Q: What is the target, and where does the binder sit?

A: It is a phosphohistidine phosphatase from Beijerinckiaceae. The site spans strands, helices and loops, mixing nonpolar patches with many acidic side chains.

Q: Here is the target sequence: MLRLAILRHAEAVPLTDESDAERELTPTGRDMAERMGRYFHDSGLKPDLALVSPARRAKETFEGLERGAGDTFTVDYLPDLYSADLRTLEDVVAEAPPDAKFLLLVGHNPGLAELALVLAGRGNKSELARMRGHFPAPALAVIDFDVDTWRKARRGDGQLEHFVTRHVLAK

And here is the starting design, an 82-residue minibinder: SLTGLEEWRRRRFERTVRQLEEFGRSSAGSPEERRARQRELVLRLVNMVWGGDEYVRVRREHIDDPRALARLAEEVIRAYFA

This is the structural model for those sequences.
Amino acid sequence: MLRLAILRHAEAVPLTDESDAERELTPTGRDMAERMGRYFHDSGLKPDLALVSPARRAKETFEGLERGAGDTFTVDYLPDLYSADLRTLEDVVAEAPPDAKFLLLVGHNPGLAELALVLAGRGNKSELARMRGHFPAPALAVIDFDVDTWRKARRGDGQLEHFVTRHVLAK
Amino acid sequence: SLTGLEEWRRRRFERTVRQLEEFGRSSAGSPEERRARQRELVLRLVNMVWGGDEYVRVRREHIDDPRALARLAEEVIRAYFA
């Protein structure tokens, strides 16, 4: 059994006169990142490895998640994840170390939304429909695969176990 | 803790270095495509060896000169083995 968590970064300031990679979270975004961390804690979600886009907003989301969870997780920052398309994301997952049984990705749309949709072939129908409709900042999809290596986690093979958006976190 | 994580990181570094060497032996692609590819590979090395803050700083500079990128790659690779 392998588990993949796909996390879109939390709300970030708009692009103005700084580079896109340096855009920070809004105050609301920081609050939501910490609430996502509390969700991880309360749900017993403990990634073995986090792969995080080096964009400031993704890094800040992950750091807020750690604060909210009251825990630290093994992390690598991968430029591959910055504005990655679907094919790139699939390669990142397939190449993940097999002893990382619970893998967290933190990155950007539209690639993360597309990845979640192509991998999750099963799950609660209303949750799958919600996910097809919107993958906001932040959004979390947790998908389980009945395989022993990441290379075997194919399109449609995943079971959607959690889909968490701002609505769930507002409580 | 992951016992294979350091090996996985080393393999990723080595693959990126090989890709940069292969890039240097090929003339495929338009000049624009080649500059983008070289820059992408060098930025991956910067991130792996010097970390995300350096990655963001170097990315902001929009370095497109092939010789400057090659010099930066050499510096980063040397730092990895230091």

How should I read the comparisons?

A: Every structure and outcome reflects a model's prediction of the interface, with nothing measured in a lab. Each variant makes substitutions in the binder and is compared with the baseline, the best design so far.

Q: What does Arg71 to Glu do?

A: Predicted affinity is about the same. Neither side chain at this helix 4 position keeps contact with the target, so the charge reversal probably goes unfelt. The baseline stays.

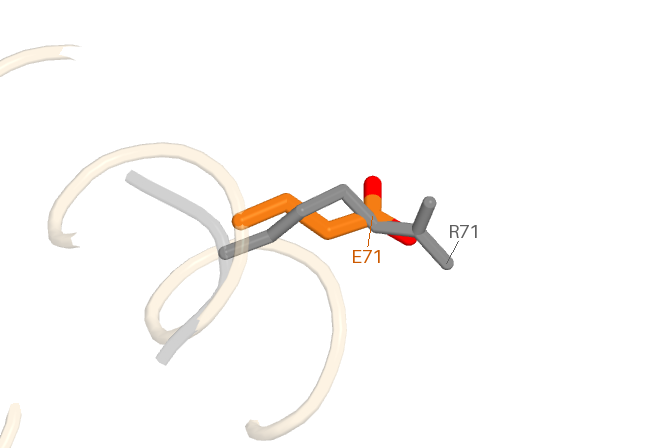
Binder Arg71 to Glu, old side chain in gray and new in orange, with no target residue (otherwise blue) near enough to draw. Dashes in these pictures mark polar contacts in a single prediction; the discussion ignores those that don't recur across predictions.

Q: And Gln38 to Leu, in helix 2?

A: It ranks about level and is not kept. Neither residue engages the target. Elsewhere, binder Arg59 gains polar contacts with target Glu22 and the Pro54 backbone, while binder Leu2 leaves target Asp48, with no evident net effect.

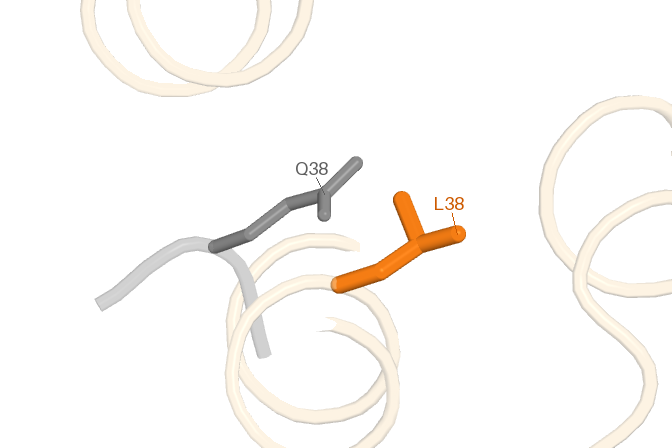
Binder Gln38 to Leu, with no target residue near enough to draw.

Q: What about Arg59 to Trp, in helix 3?

A: Predicted binding is weaker, so arginine stays. It rests against target Tyr82, whereas the tryptophan variant cannot be placed reliably. A rigid ring may fit here less readily than a flexible, charged chain.

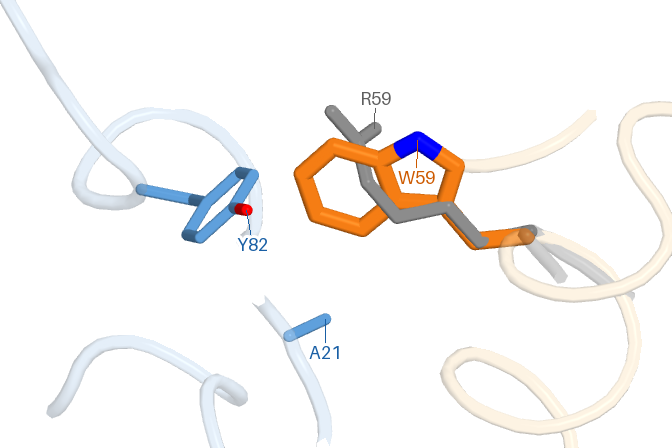
Binder Arg59 to Trp, overlaid on the baseline pose, with target Ala21 and Tyr82.

Q: How does Asn47 to Ala fare?

A: It ranks far higher and becomes the baseline. In helix 2, asparagine hydrogen-bonds to the backbone of target Tyr77 and lies against Tyr77 and Pro79. Alanine retains only Pro79, while binder Asp53 newly meets target Lys59. The smaller residue might let the binder settle differently, but the contacts do not clearly explain the gain.

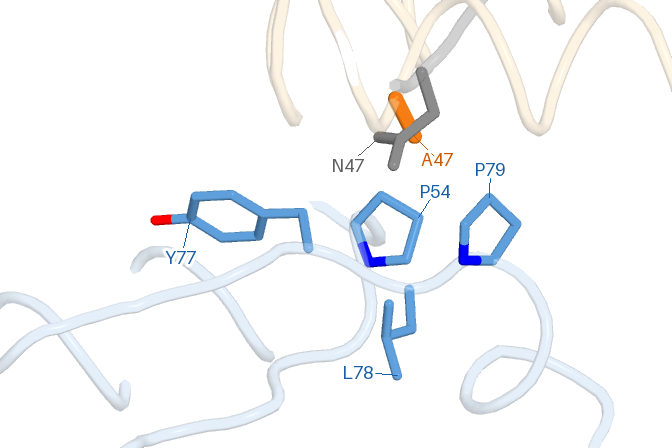
Binder Asn47 to Ala, with target Pro54, Tyr77, Leu78 and Pro79.

Q: Suppose Leu2 to Arg, Gly4 to Arg, Gly52 to Lys and Tyr55 to Met come together?

A: Predicted affinity is far lower, and none is kept. In the baseline's opening loop, Leu2 touches target Asp99 and Ala100, and the Gly4 backbone hydrogen-bonds to that aspartate. In helix 3, Gly52 grazes the target and Tyr55 covers target Pro54 and Pro79. The variant has no dependable placement, and no single substitution can be blamed.

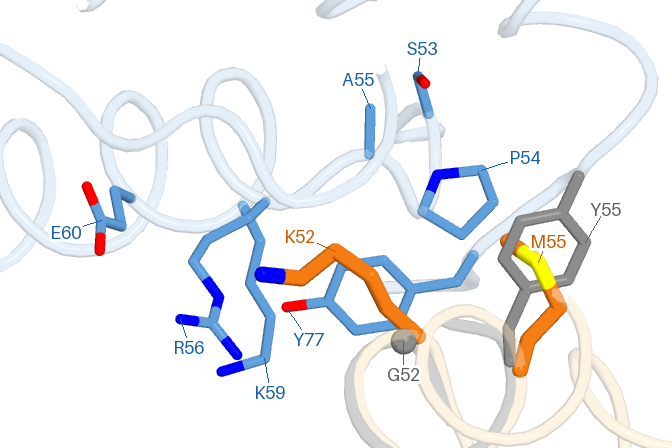
Binder Gly52 to Lys and Tyr55 to Met, overlaid on the baseline pose, near target Pro54, Lys59 and Tyr77.

Q: What happens with Arg60 to Ala?

A: Predicted binding hardly changes, and the baseline stands. This helix 3 arginine forms a salt bridge with target Glu22, which alanine only brushes. The bridge appears dispensable, perhaps because water competes for both charges.

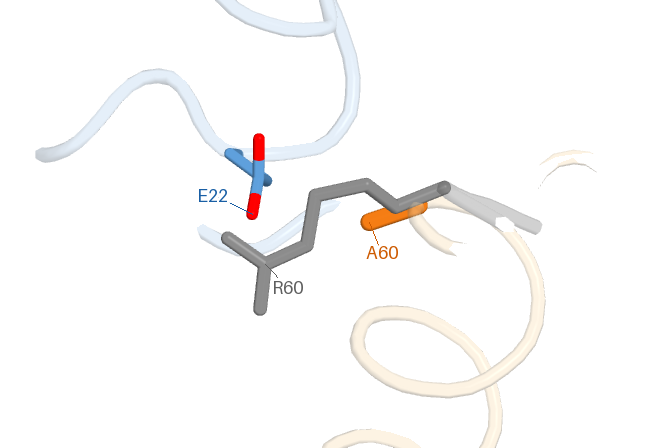
Binder Arg60 to Ala, with target Glu22.

Q: And Gly52 to Pro?

A: This is predicted to strengthen binding greatly, and it is carried forward. Glycine scarcely reaches target Pro54, Lys59 and Tyr77, while proline nestles against them, although binder Asp53 loses its packing with that lysine. The ring probably fills spare room, and it may also stiffen this part of helix 3.

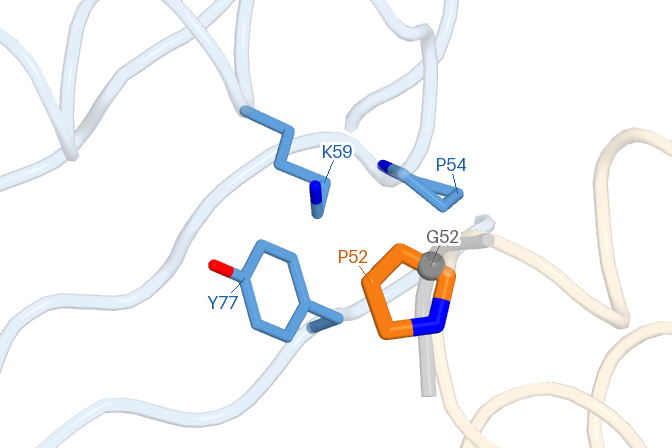
Binder Gly52 to Pro, with target Pro54, Lys59 and Tyr77.

Q: What does Tyr55 to Ala do?

A: The variant ranks far lower and is dropped. Tyrosine lies across target Pro54 and Pro79, whereas alanine just skims Pro54. Binder Arg44 also loses touch with target Pro79. Aromatic rings stack well on prolines, so losing that surface is a likely cause.

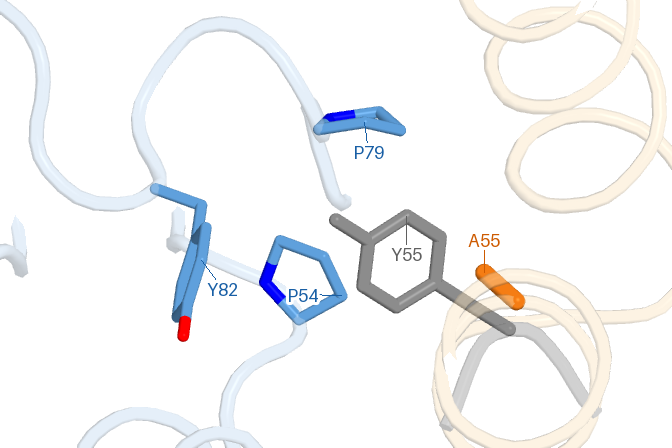
Binder Tyr55 to Ala, with target Pro54, Pro79 and Tyr82.

Q: How about combining Thr3 to Pro, Ala47 to Asn, Arg60 to Ala and Arg71 to Glu?

A: Predicted affinity is higher, and all four enter the baseline. In the binder's loop, Pro3 replaces threonine's hydrogen bonds to target Asp99 with packing. Asn47 recovers its contacts with target Tyr77, Ala60 gives up the bridge to target Glu22, and Glu71 stays clear of the interface. Binder Trp8 also parts from target Leu51.

No substitution can take the credit. Those at 60 and 71 are neutral alone, and alanine outranks asparagine at 47 in an earlier baseline, so the surrounding sequence may matter.

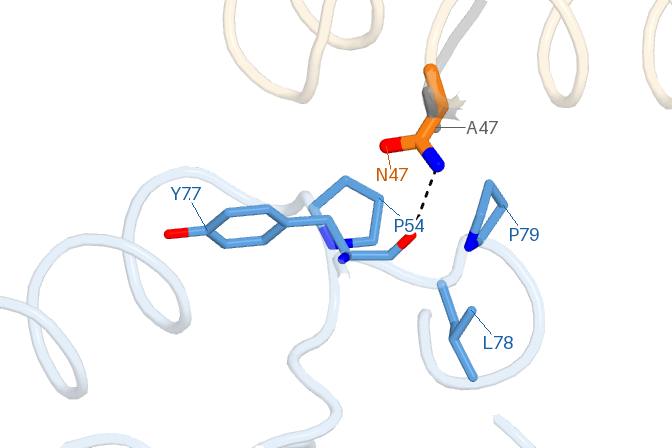
Binder Ala47 to Asn, with target Pro54, Tyr77, Leu78 and Pro79.

Q: What about Val56 to Tyr, in helix 3?

A: Predicted binding is much weaker, so valine stays. It sits against target Ala21 and Glu22. Tyrosine keeps those, adds target Pro54 and Ala55, and hydrogen-bonds to the latter's backbone, but binder Arg59 loses target Tyr82. The bulkier ring may disturb neighboring packing despite its extra contacts.

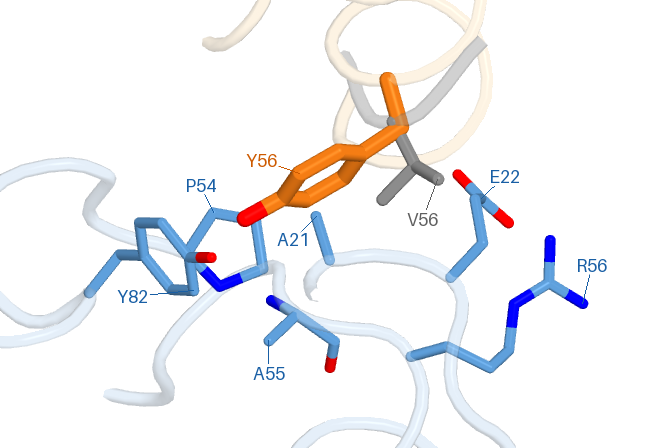
Binder Val56 to Tyr, near target Ala21, Glu22, Pro54, Ala55 and Tyr82.

Q: And Gly4 to Tyr, Arg15 to Asn, Pro52 to Trp and Asp53 to Gln together?

A: They rank far lower and are set aside. In the baseline, Gly4 has no lasting contact, Arg15 pairs with target Glu95, Asp53 pairs with target Lys59, and Pro52 fits against target Pro54, Lys59 and Tyr77. The variant's placement is uncertain. Lost salt bridges or crowding by tryptophan could contribute, but their effects cannot be separated.

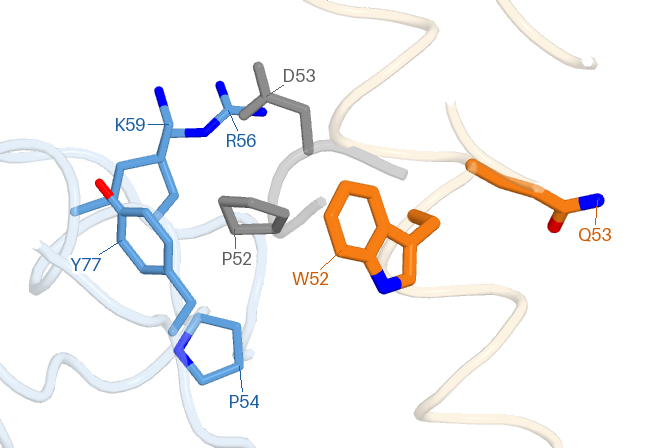
Binder Pro52 to Trp and Asp53 to Gln, overlaid on the baseline pose, with target Pro54, Arg56, Lys59 and Tyr77.

Q: How does Arg9 to Phe fare, in helix 1?

A: It is predicted to weaken binding sharply and is not kept. Arginine lies along target Asp76 and forms a salt bridge with it. The variant yields no trustworthy pose, plausibly because phenylalanine offers that acid no charged partner.

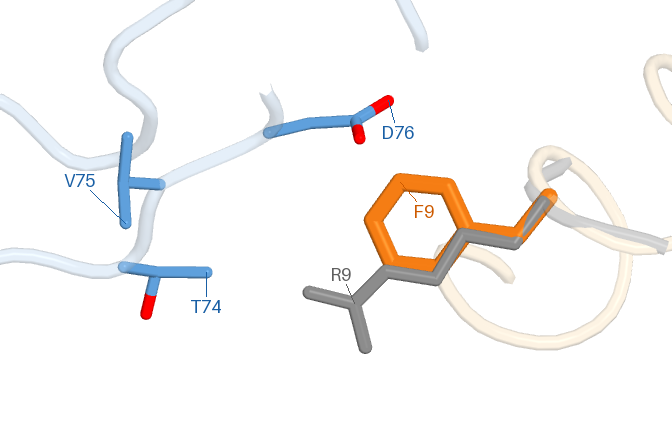
Binder Arg9 to Phe, with target Thr74, Val75 and Asp76.

Q: And Arg44 to Val, in helix 2?

A: Predicted affinity is essentially unchanged, and arginine remains. Valine preserves the contact with target Pro79 but loses the salt bridge to target Asp80. Binder Arg12 also pairs with that acid, which may soften the loss.

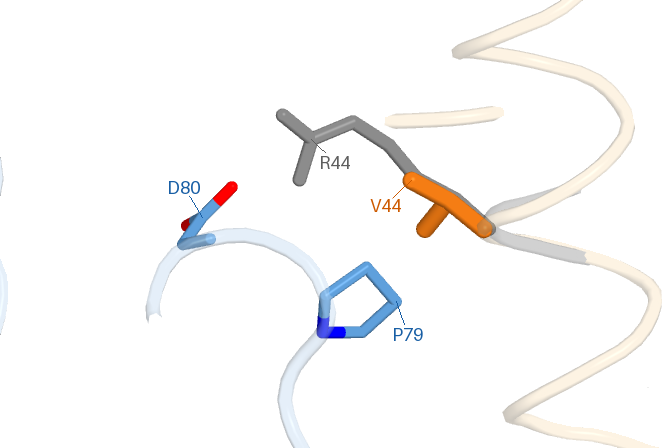
Binder Arg44 to Val, with target Pro79 and Asp80.

Q: What comes of Leu2 to Arg, Pro3 to Asn, Arg12 to Asn and Val56 to Ile?

A: Predicted binding is far weaker, so the baseline holds. Binder positions 2 and 3 let go of the target patch of Leu49, Asp99 and Ala100, and position 12 loses its bridge to target Asp80. Ile56 keeps target Glu22 but trades target Ala21 for target Arg56.

Binder Arg15 and Arg44 also lose target Glu95 and Pro79, respectively, while binder Ser1 and Trp8 gain target Asp99 and Leu51. The losses are too widespread to pin on one substitution.

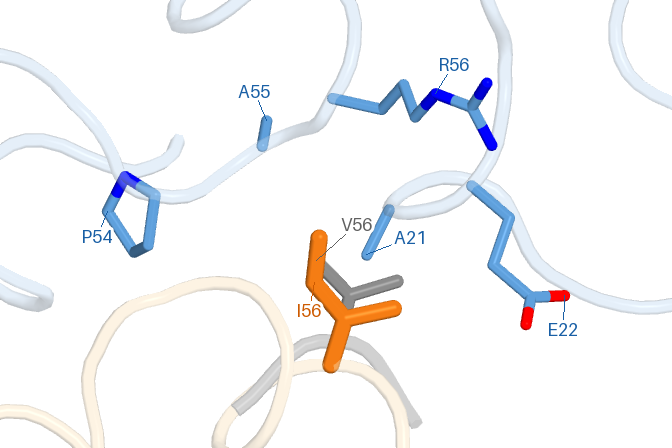
Binder Val56 to Ile, near target Ala21, Glu22 and Arg56.

Q: What about Tyr55 to Val?

A: It ranks far lower and is discarded. The tyrosine's contacts with target Pro54 and Pro79 vanish, and valine makes no stable ones. Though nonpolar, it probably lacks the ring's reach and breadth.

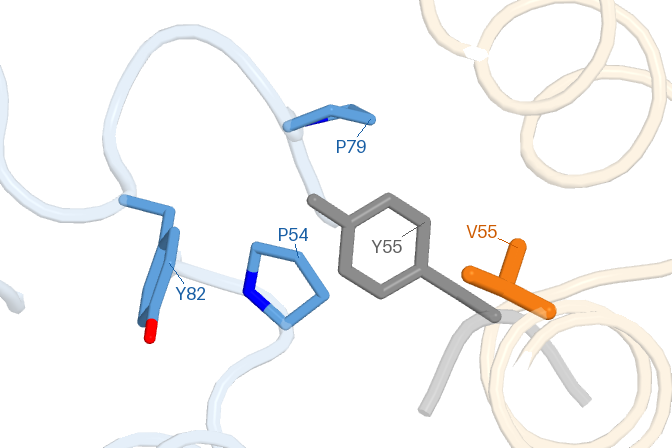
Binder Tyr55 to Val, with target Pro54, Pro79 and Tyr82.

Q: And Tyr55 to Gln?

A: Predicted affinity is much lower, so tyrosine stays. Glutamine still reaches target Pro54 and Pro79, so the contacts alone do not explain the drop. Taken with alanine and valine, it suggests that these prolines favor a flat aromatic face.

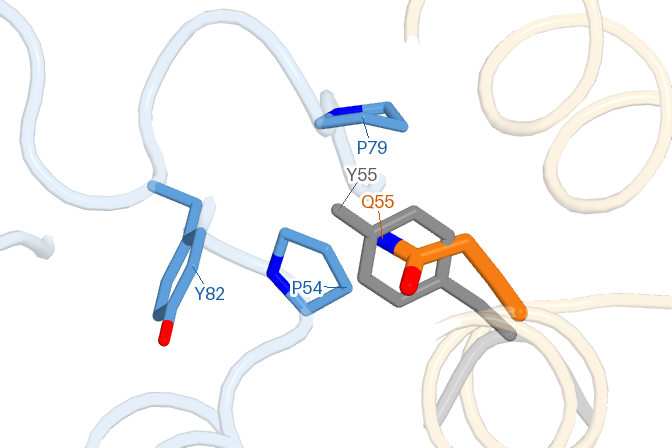
Binder Tyr55 to Gln, with target Pro54, Pro79 and Tyr82.

Q: What does Pro3 to Ser do?

A: It ranks about the same, and proline is retained. Packing against target Asp99 gives way to hydrogen bonds from the serine and the binder's Gly4 backbone, while binder Trp8 regains target Leu51. Either way of meeting the aspartate seems acceptable.

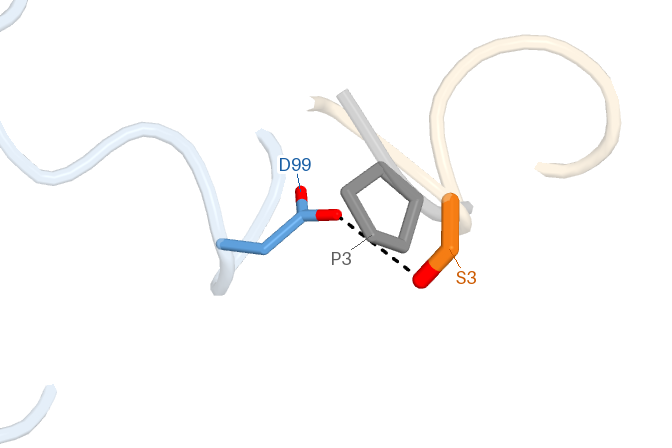
Binder Pro3 to Ser, with target Asp99.

Q: Which design ranks highest overall?

A: The one carrying Thr3 to Pro, Gly52 to Pro, Arg60 to Ala and Arg71 to Glu, with position 47 back at asparagine. Its predicted binding is far stronger than the starting design's, and its interface is modelled with confidence.

Its sequence is: SLPGLEEWRRRRFERTVRQLEEFGRSSAGSPEERRARQRELVLRLVNMVWGPDEYVRVRAEHIDDPRALAELAEEVIRAYFA

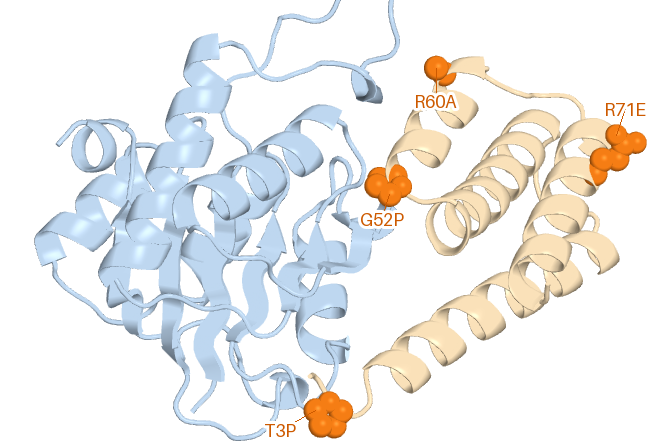
The whole final complex, target pale blue and binder pale orange, with side chains that differ from the start as orange spheres.

Q: So what does this target want from a binder?

A: The predictions favor close packing from helix 3: a compact proline at 52 against target Pro54, Lys59 and Tyr77, an aromatic tyrosine at 55 across target Pro54 and Pro79, a modest valine at 56, and arginine at 59 beside target Tyr82. In helix 1, they favor Arg9 opposite target Asp76.

The binder's nonpolar Leu2, Leu5 and Trp8 and its salt-bridging Arg12, Arg15 and Asp53 also line the interface, though no variant isolates them. Binder positions 3, 38, 44, 60 and 71 tolerate the single substitutions tried, and the preference at 47 may depend on context.

The predictions argue against bulky aromatics at 56 or 59, phenylalanine in place of the charge at 9, and giving up the ring at 55.